# Reshaping a minibinder against GrlR

The target was GrlR, a T3SS negative regulator from Bradyrhizobium.

Target sequence: MVFREAASMLVNGKYAAWFRTPLGEGTGTIILRDGNVSGTDTVMAYSGSYRQDGDDFSAEIAVTRHSAGQLSVFGIDDVDIALTGKSTGLTASCRGRSKQPPGMAFDATIIRMAD

Starting binder sequence: SRKEKKDELYEYAKEKYEEIIKENGGKDDKEAKKFSPEDKKKLKERYPSFANLFDELDVESLMLFMKIVRKQ

Co-folded model of the target and the binder:
């Protein structure tokens, strides 16, 4: 039997992230570890949980400001996002919607960083 | 445009990666794939939306990442 599902799952570790909304794009860094998500960019912090089922990935993420500076790609400081995506080993592509602003589209791509 | 910038960055990373592999006889060398401090400075000035990544990704990882991102 080929273990394709295990090969497509995201491993615990550090990932680079690119993300986009109608207001703009940005990058950040996240850590995935045992169902938990944490991460930052220059002004915002991310935290939440994720689940995987084969190559299917889903997450619920809270975004909050940690430093003064530019606006986030959401335009506000406190955002809740639900997202889903597909993974292919070292990468995943995700889409979702914010709760605030209501229903704002959110796209993201992540890649596993080397240790 | 933002799309043009993403394509440009991908092509830069791809060309640099191919040069590194060629110079190392086809071998994968972790140290050769690191960006120099000078390259990071130039990349951050040219691609401010991606500035955080140049401290975190090597050339190969950047190439693979931008290959996906530029198609979004």

Every structure and outcome here came from computation, and none was measured in an experiment.

## Helices 3 and 4 against the target's strands

The first mutant carried E56L, in the binder's helix 3, and predicted affinity increased. The glutamate had formed a salt bridge with the target's K14 and rested against M113. Leucine gave up the bridge, kept M113 and added the target's A16, which suggested that this nonpolar patch suited a hydrocarbon side chain better than a charge. The mutant became the incumbent, the design on which further swaps were made.

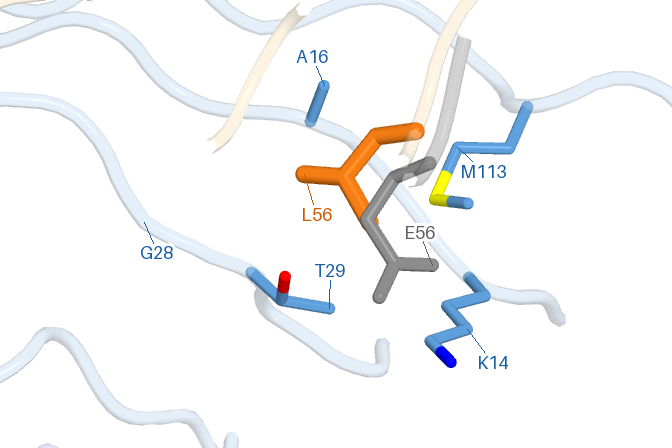
E56L beside target K14, A16 and M113, with the old side chain in gray, the new one in orange and target residues in blue. Each close-up shows one of several predicted models, with close polar atoms joined by dashes; only those that persist from model to model count as bonds in the text.

Next came K30Q in a loop, with L64F and I68T in helix 4, and the modelled interface deteriorated. Position 30 had no steady target contact either way, and position 64 lost its faint touch on the target's I111. I68 had lain against target T91 and T109, whereas the smaller, more polar threonine held only T109. A new hydrogen bond from binder Q72 to that residue apparently did not compensate.

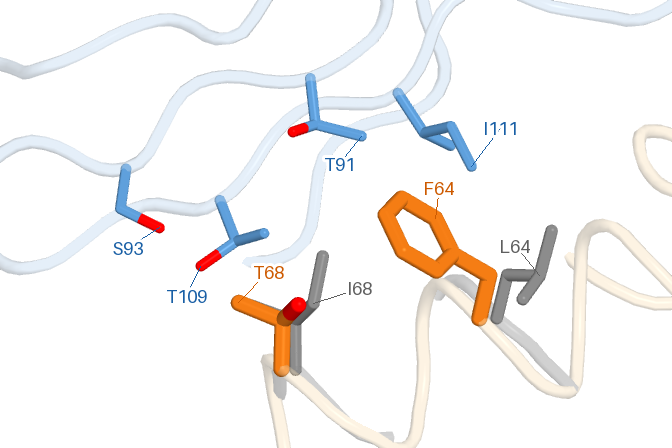
I68T and L64F near target T91, T109 and I111.

## Helix 1 and the target's E25

The mutant combining K6R in helix 1 with L57Y in the loop after helix 3 was predicted to bind more tightly. Arginine retained lysine's contact with target W18 and its salt bridge to E25, and it also lay against E25, despite the nearby positive charge of target R20. Tyrosine kept the target's A16 and traded I111 for M113. Meanwhile, binder R2 gained hydrogen bonds to the target backbone at T21 and G24. Neither swap could be credited alone, and both entered the incumbent.

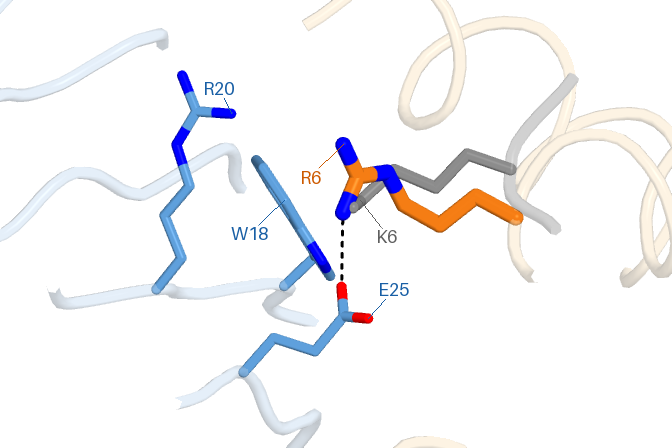
K6R among target W18, R20 and E25.

With R6Y and the helix 3 swap S49V, predicted affinity decreased sharply. Tyrosine hydrogen-bonded to target W18 and E25 but could not form arginine's salt bridge. Valine lost serine's hydrogen bond to the E25 backbone, along with a backbone-to-backbone bond to target T27. Either loss could have mattered, even though binder R2 took up a salt bridge with E25.

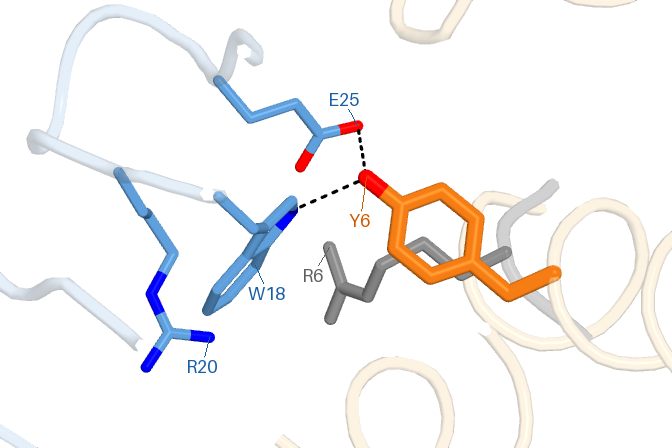
R6Y with target W18, R20 and E25.

## The surface around the target's T27

N52F in helix 3, together with F65Y and I68V in helix 4, was expected to reduce affinity greatly. N52 had hydrogen-bonded to target T27, F65 had covered target A16, W18, T27 and I111, and I68 had also met I111. The mutant could not be placed reliably, so burial of the new tyrosine's hydroxyl remained only one possible explanation.

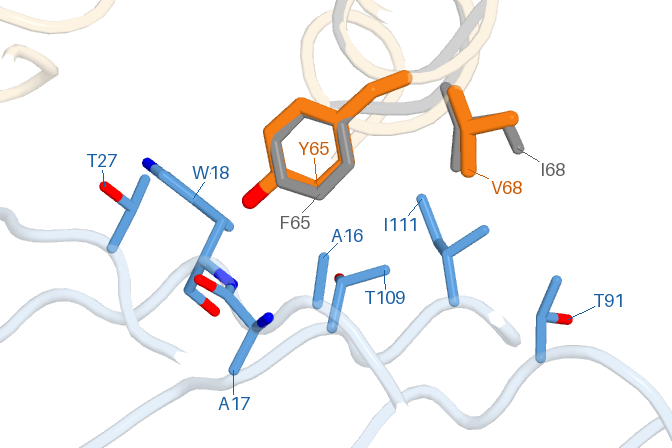
F65Y and I68V laid onto the earlier pose, near target A16, W18, T27 and I111.

The single swap L53Q, in helix 3, was predicted to be harmful. Leucine had rested on the target's T27. Glutamine instead met target A114 and hydrogen-bonded to its backbone, with the binder in a different pose. A nonpolar side chain here may have helped to hold the original arrangement.

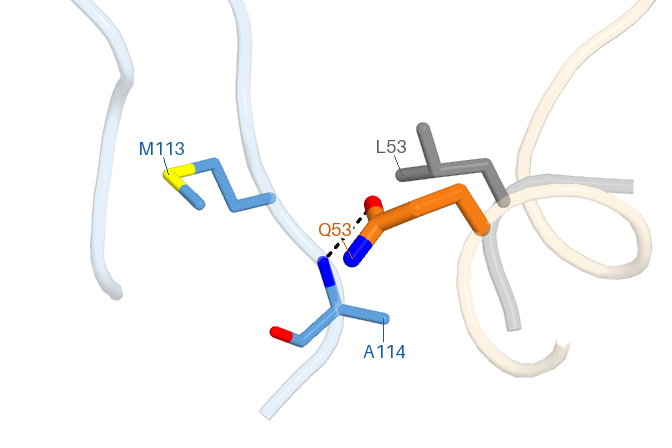
L53Q near target M113 and A114, with the old binder laid onto the mutant's pose.

When F50L and L53A were combined in helix 3, the modelled interface deteriorated severely. The F50 ring had spanned target W18, E25 and T27, with L53 also touching T27. No dependable pose emerged. Shrinking both side chains plausibly left too little surface to fit against these strands.

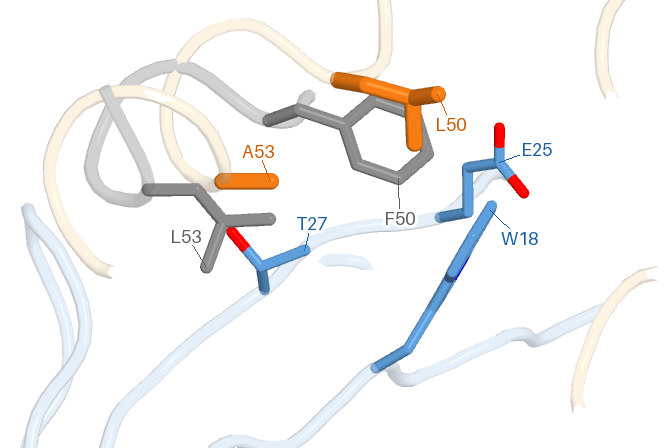
F50L and L53A facing target W18, E25 and T27.

F50K alone was predicted to bind far more weakly, a result that isolated position 50. The model offered no trustworthy placement for this mutant. A flexible, charged lysine was probably a poor substitute for a flat ring beside the target's W18, even with the acidic E25 close by.

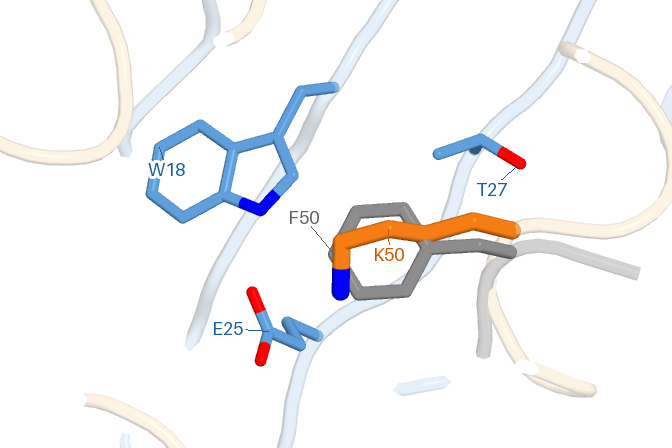
F50K beside target W18, E25 and T27.

## The target's stretch from W18 to E25

The next mutant joined R2Y and R6E in helix 1 with F50E, and predicted affinity fell steeply. R2 had hydrogen-bonded to the target backbone at T21 and G24, while R6 and F50 had both met target W18 and E25. The new contacts could not be established, but two added carboxylates would likely have repelled E25.

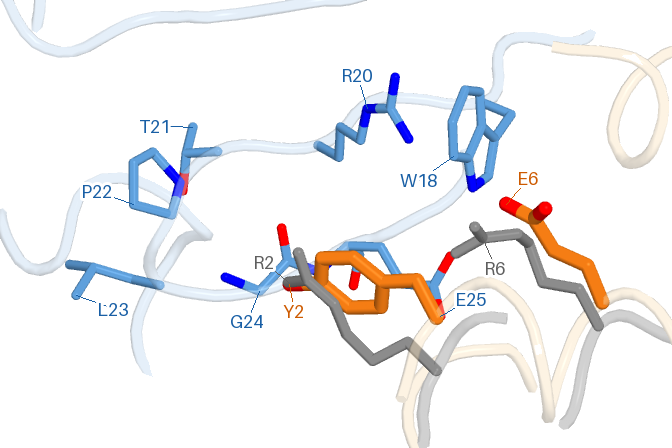
R2Y and R6E laid onto the earlier pose, near target W18, T21, G24 and E25.

R6D with Y57P was predicted to be very harmful. The binder adopted a different pose, in which aspartate had no steady target contact and proline lay on target W18, away from tyrosine's partners A16 and M113. Charge reversal opposite target E25 was a likely cause, although proline could also have distorted the binder's loop.

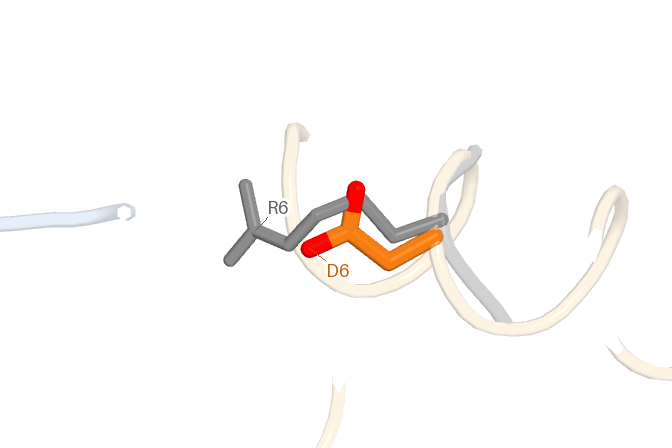
R6D with the old binder laid onto the mutant's pose and no target residue near enough to draw.

Together, R6M, F50L and Q72Y, at the binder's last residue, were expected to reduce affinity substantially. All three original residues had touched the target's W18, and the mutant's position on the target was uncertain. Losing both the charge at position 6 and the ring at position 50 offered a plausible reason, leaving the tyrosine's part unclear.

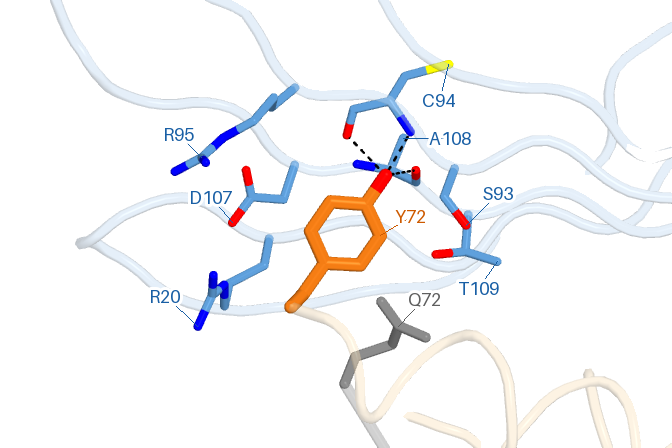
Q72Y near target R20, S93, R95 and T109.

With R6V alone, predicted affinity decreased greatly. Arginine had lain against target W18 while pairing its charge with E25. Valine gave no reliable complex to inspect, but a short, neutral side chain could form no salt bridge and presumably lacked the reach as well.

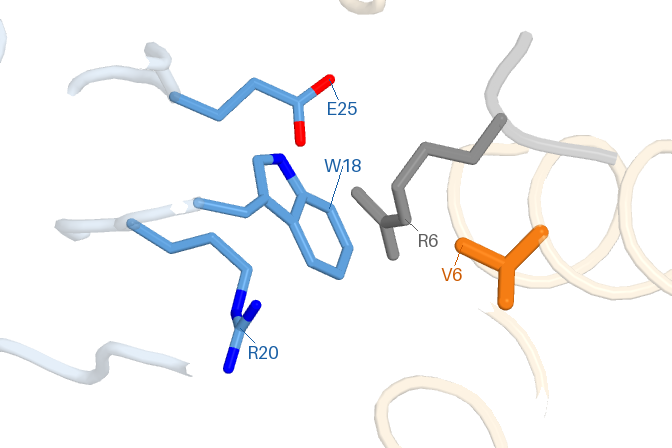
R6V with target W18, R20 and E25.

The mutant bearing R2I, L53F and L56R was predicted to bind more weakly. Isoleucine lost the hydrogen bonds to the target backbone at T21 and G24 and only grazed E25. Position 53 moved from target T27 to A16, and position 56 exchanged its contact with target M113 for hydrogen bonds to T29 and T40. The new polar contacts apparently did not repay the losses.

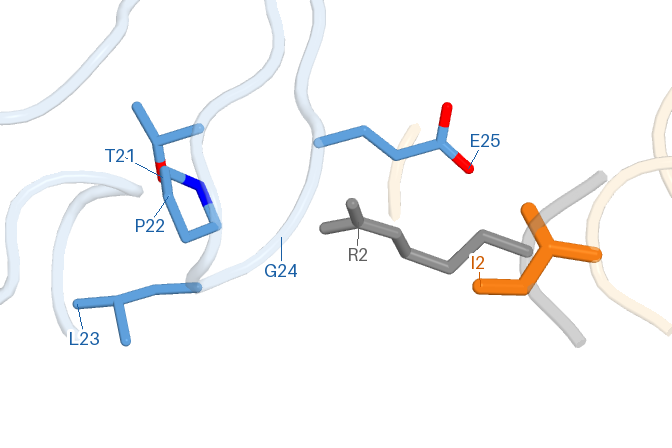
R2I alongside the target segment from T21 to E25.

With R2H, A13L and N52P, the modelled interface improved. Histidine gave up arginine's bonds to the target backbone and hydrogen-bonded to E25. Position 13, in helix 1, had no steady target contact before or after. Proline lost asparagine's hydrogen bond to target T27 and merely brushed T27, D41 and T42, while binder F65 gained target A17 and M113. The contacts did not clearly explain the gain or single out a swap. All three passed into the incumbent.

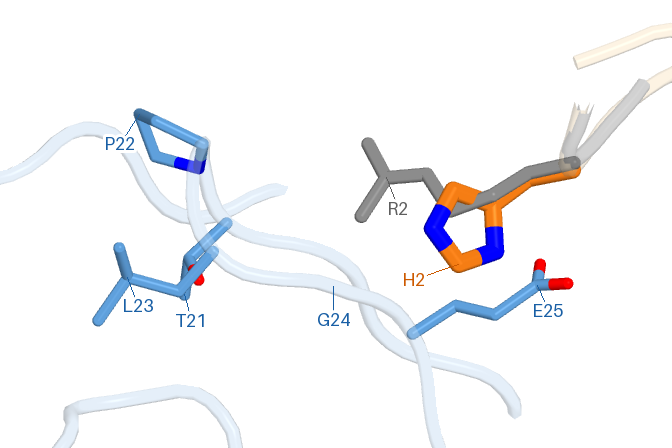
R2H near target T21, G24 and E25.

## Across the sheet, from the target's R20 to M113

F50L, F65M and I68T were together predicted to be strongly harmful. Both phenylalanines had touched target W18 and T27, and F65 and I68 had shared target I111. The mutant found no convincing pose, perhaps because removing two rings and an isoleucine stripped away much of the binder's nonpolar face.

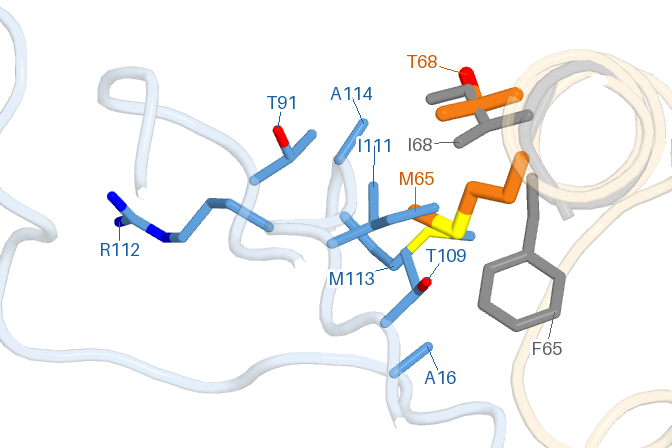
F65M and I68T laid onto the earlier pose, near target A16, T109, I111 and M113.

Pairing R6Q with Y57I lowered predicted affinity markedly. Glutamine lost the salt bridge to target E25 and scarcely reached W18, and binder H2, S49 and F50 each lost a contact with E25 too. Isoleucine kept target M113 but exchanged A16 for I111. The loosening around E25 seemed the likelier cause, though the swaps were not separated.

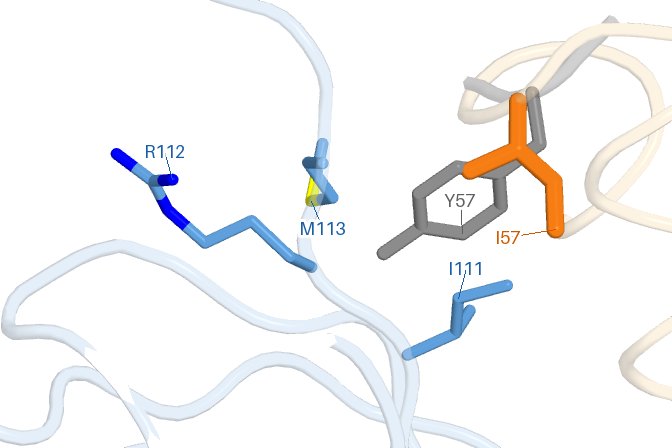
Y57I near target I111, R112 and M113, with the old binder laid onto the mutant's pose.

R6A, made on its own, was expected to reduce affinity drastically. No pose could be trusted, but a methyl group could hardly have replaced arginine against target W18 and E25. As with valine, the result pointed to a need for length, positive charge or both.

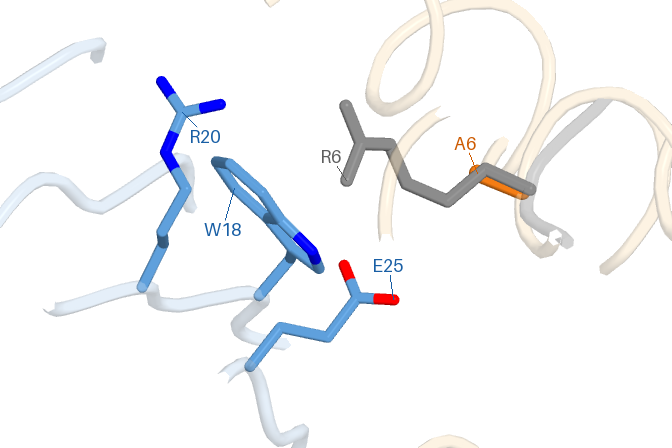
R6A laid onto the earlier pose, beside target W18, R20 and E25.

With F50T, Y57F and the helix 4 swap V69M, the modelled interface deteriorated greatly. Threonine kept target W18 but lost E25 and T27. The pose shifted, and binder S49 lost hydrogen bonds to the backbone of that same strand. F57 added target I111 and M69 added target T109, yet these gains seemingly could not offset the lost grip.

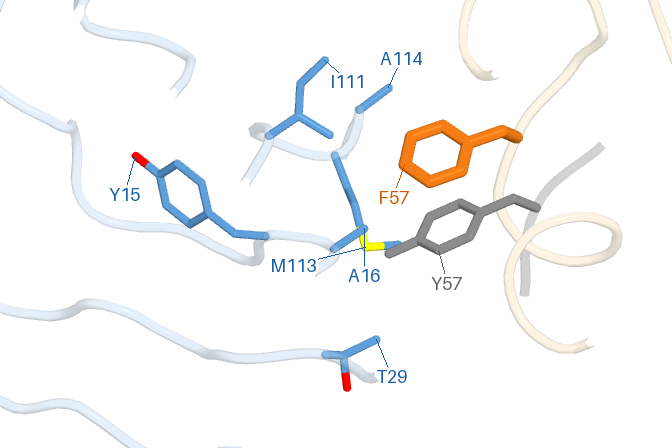
Y57F among target A16, I111 and M113.

The mutant with S49H, S61I in helix 4, and Q72Y was predicted to bind much more weakly. Histidine, like valine earlier, lost serine's hydrogen bond to the backbone of target E25 and the backbone pairing with T27. Position 61 lost a faint contact with target M113, while tyrosine kept glutamine's contacts and also leaned on target R20. Position 49 was thus a reasonable suspect, though never tested alone.

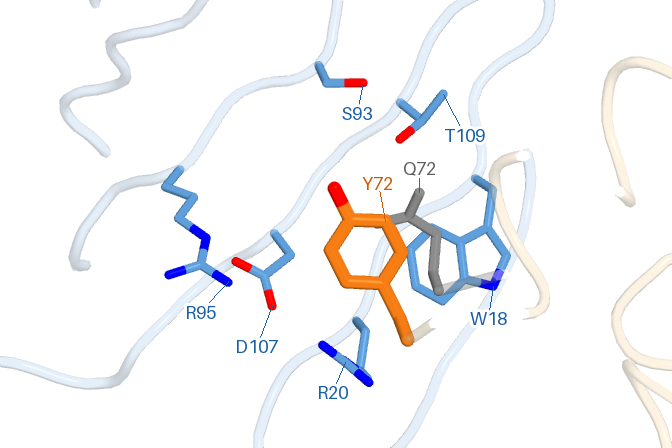
Q72Y near target W18, R20 and R95.

## What GrlR wanted from a binder

The best design overall was the last incumbent, carrying R2H, K6R, A13L, N52P, E56L and L57Y. It was predicted to bind far more tightly than the starting binder, and its interface was modelled with confidence.

Final binder sequence: SHKEKRDELYEYLKEKYEEIIKENGGKDDKEAKKFSPEDKKKLKERYPSFAPLFDLYDVESLMLFMKIVRKQ

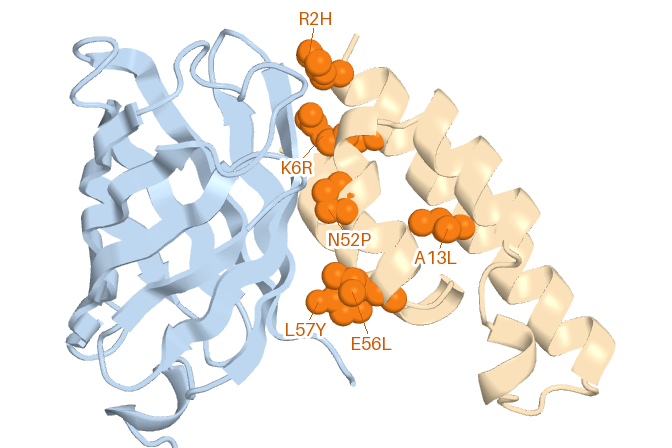
The final complex, with the target pale blue, the binder pale orange and side chains that differ from the start as orange spheres.

The predictions most clearly favored a long, positive side chain at binder position 6, lying on target W18 and pairing with E25, and a phenylalanine at position 50, spanning target W18, E25 and T27. Single swaps also favored leucine over glutamine at position 53 and over glutamate at position 56, although L56 held no steady target contact in the final model.

Evidence from combined swaps was less direct. It favored a small serine at binder position 49, bonding to the target backbone at E25 and T27, and a tyrosine at 57 against target A16 and M113. It also supported the nonpolar binder residues F65 and I68 over target I111, and a hydrogen-bonding side chain at position 2.

The predictions argued against neutral or acidic residues at binder position 6, against removing the ring at 50, and against trading nonpolar packing for polar groups at 53, 56, 65 or 68. Extra contacts elsewhere were not expected to make up for a weakened hold on the target's W18, E25 and T27.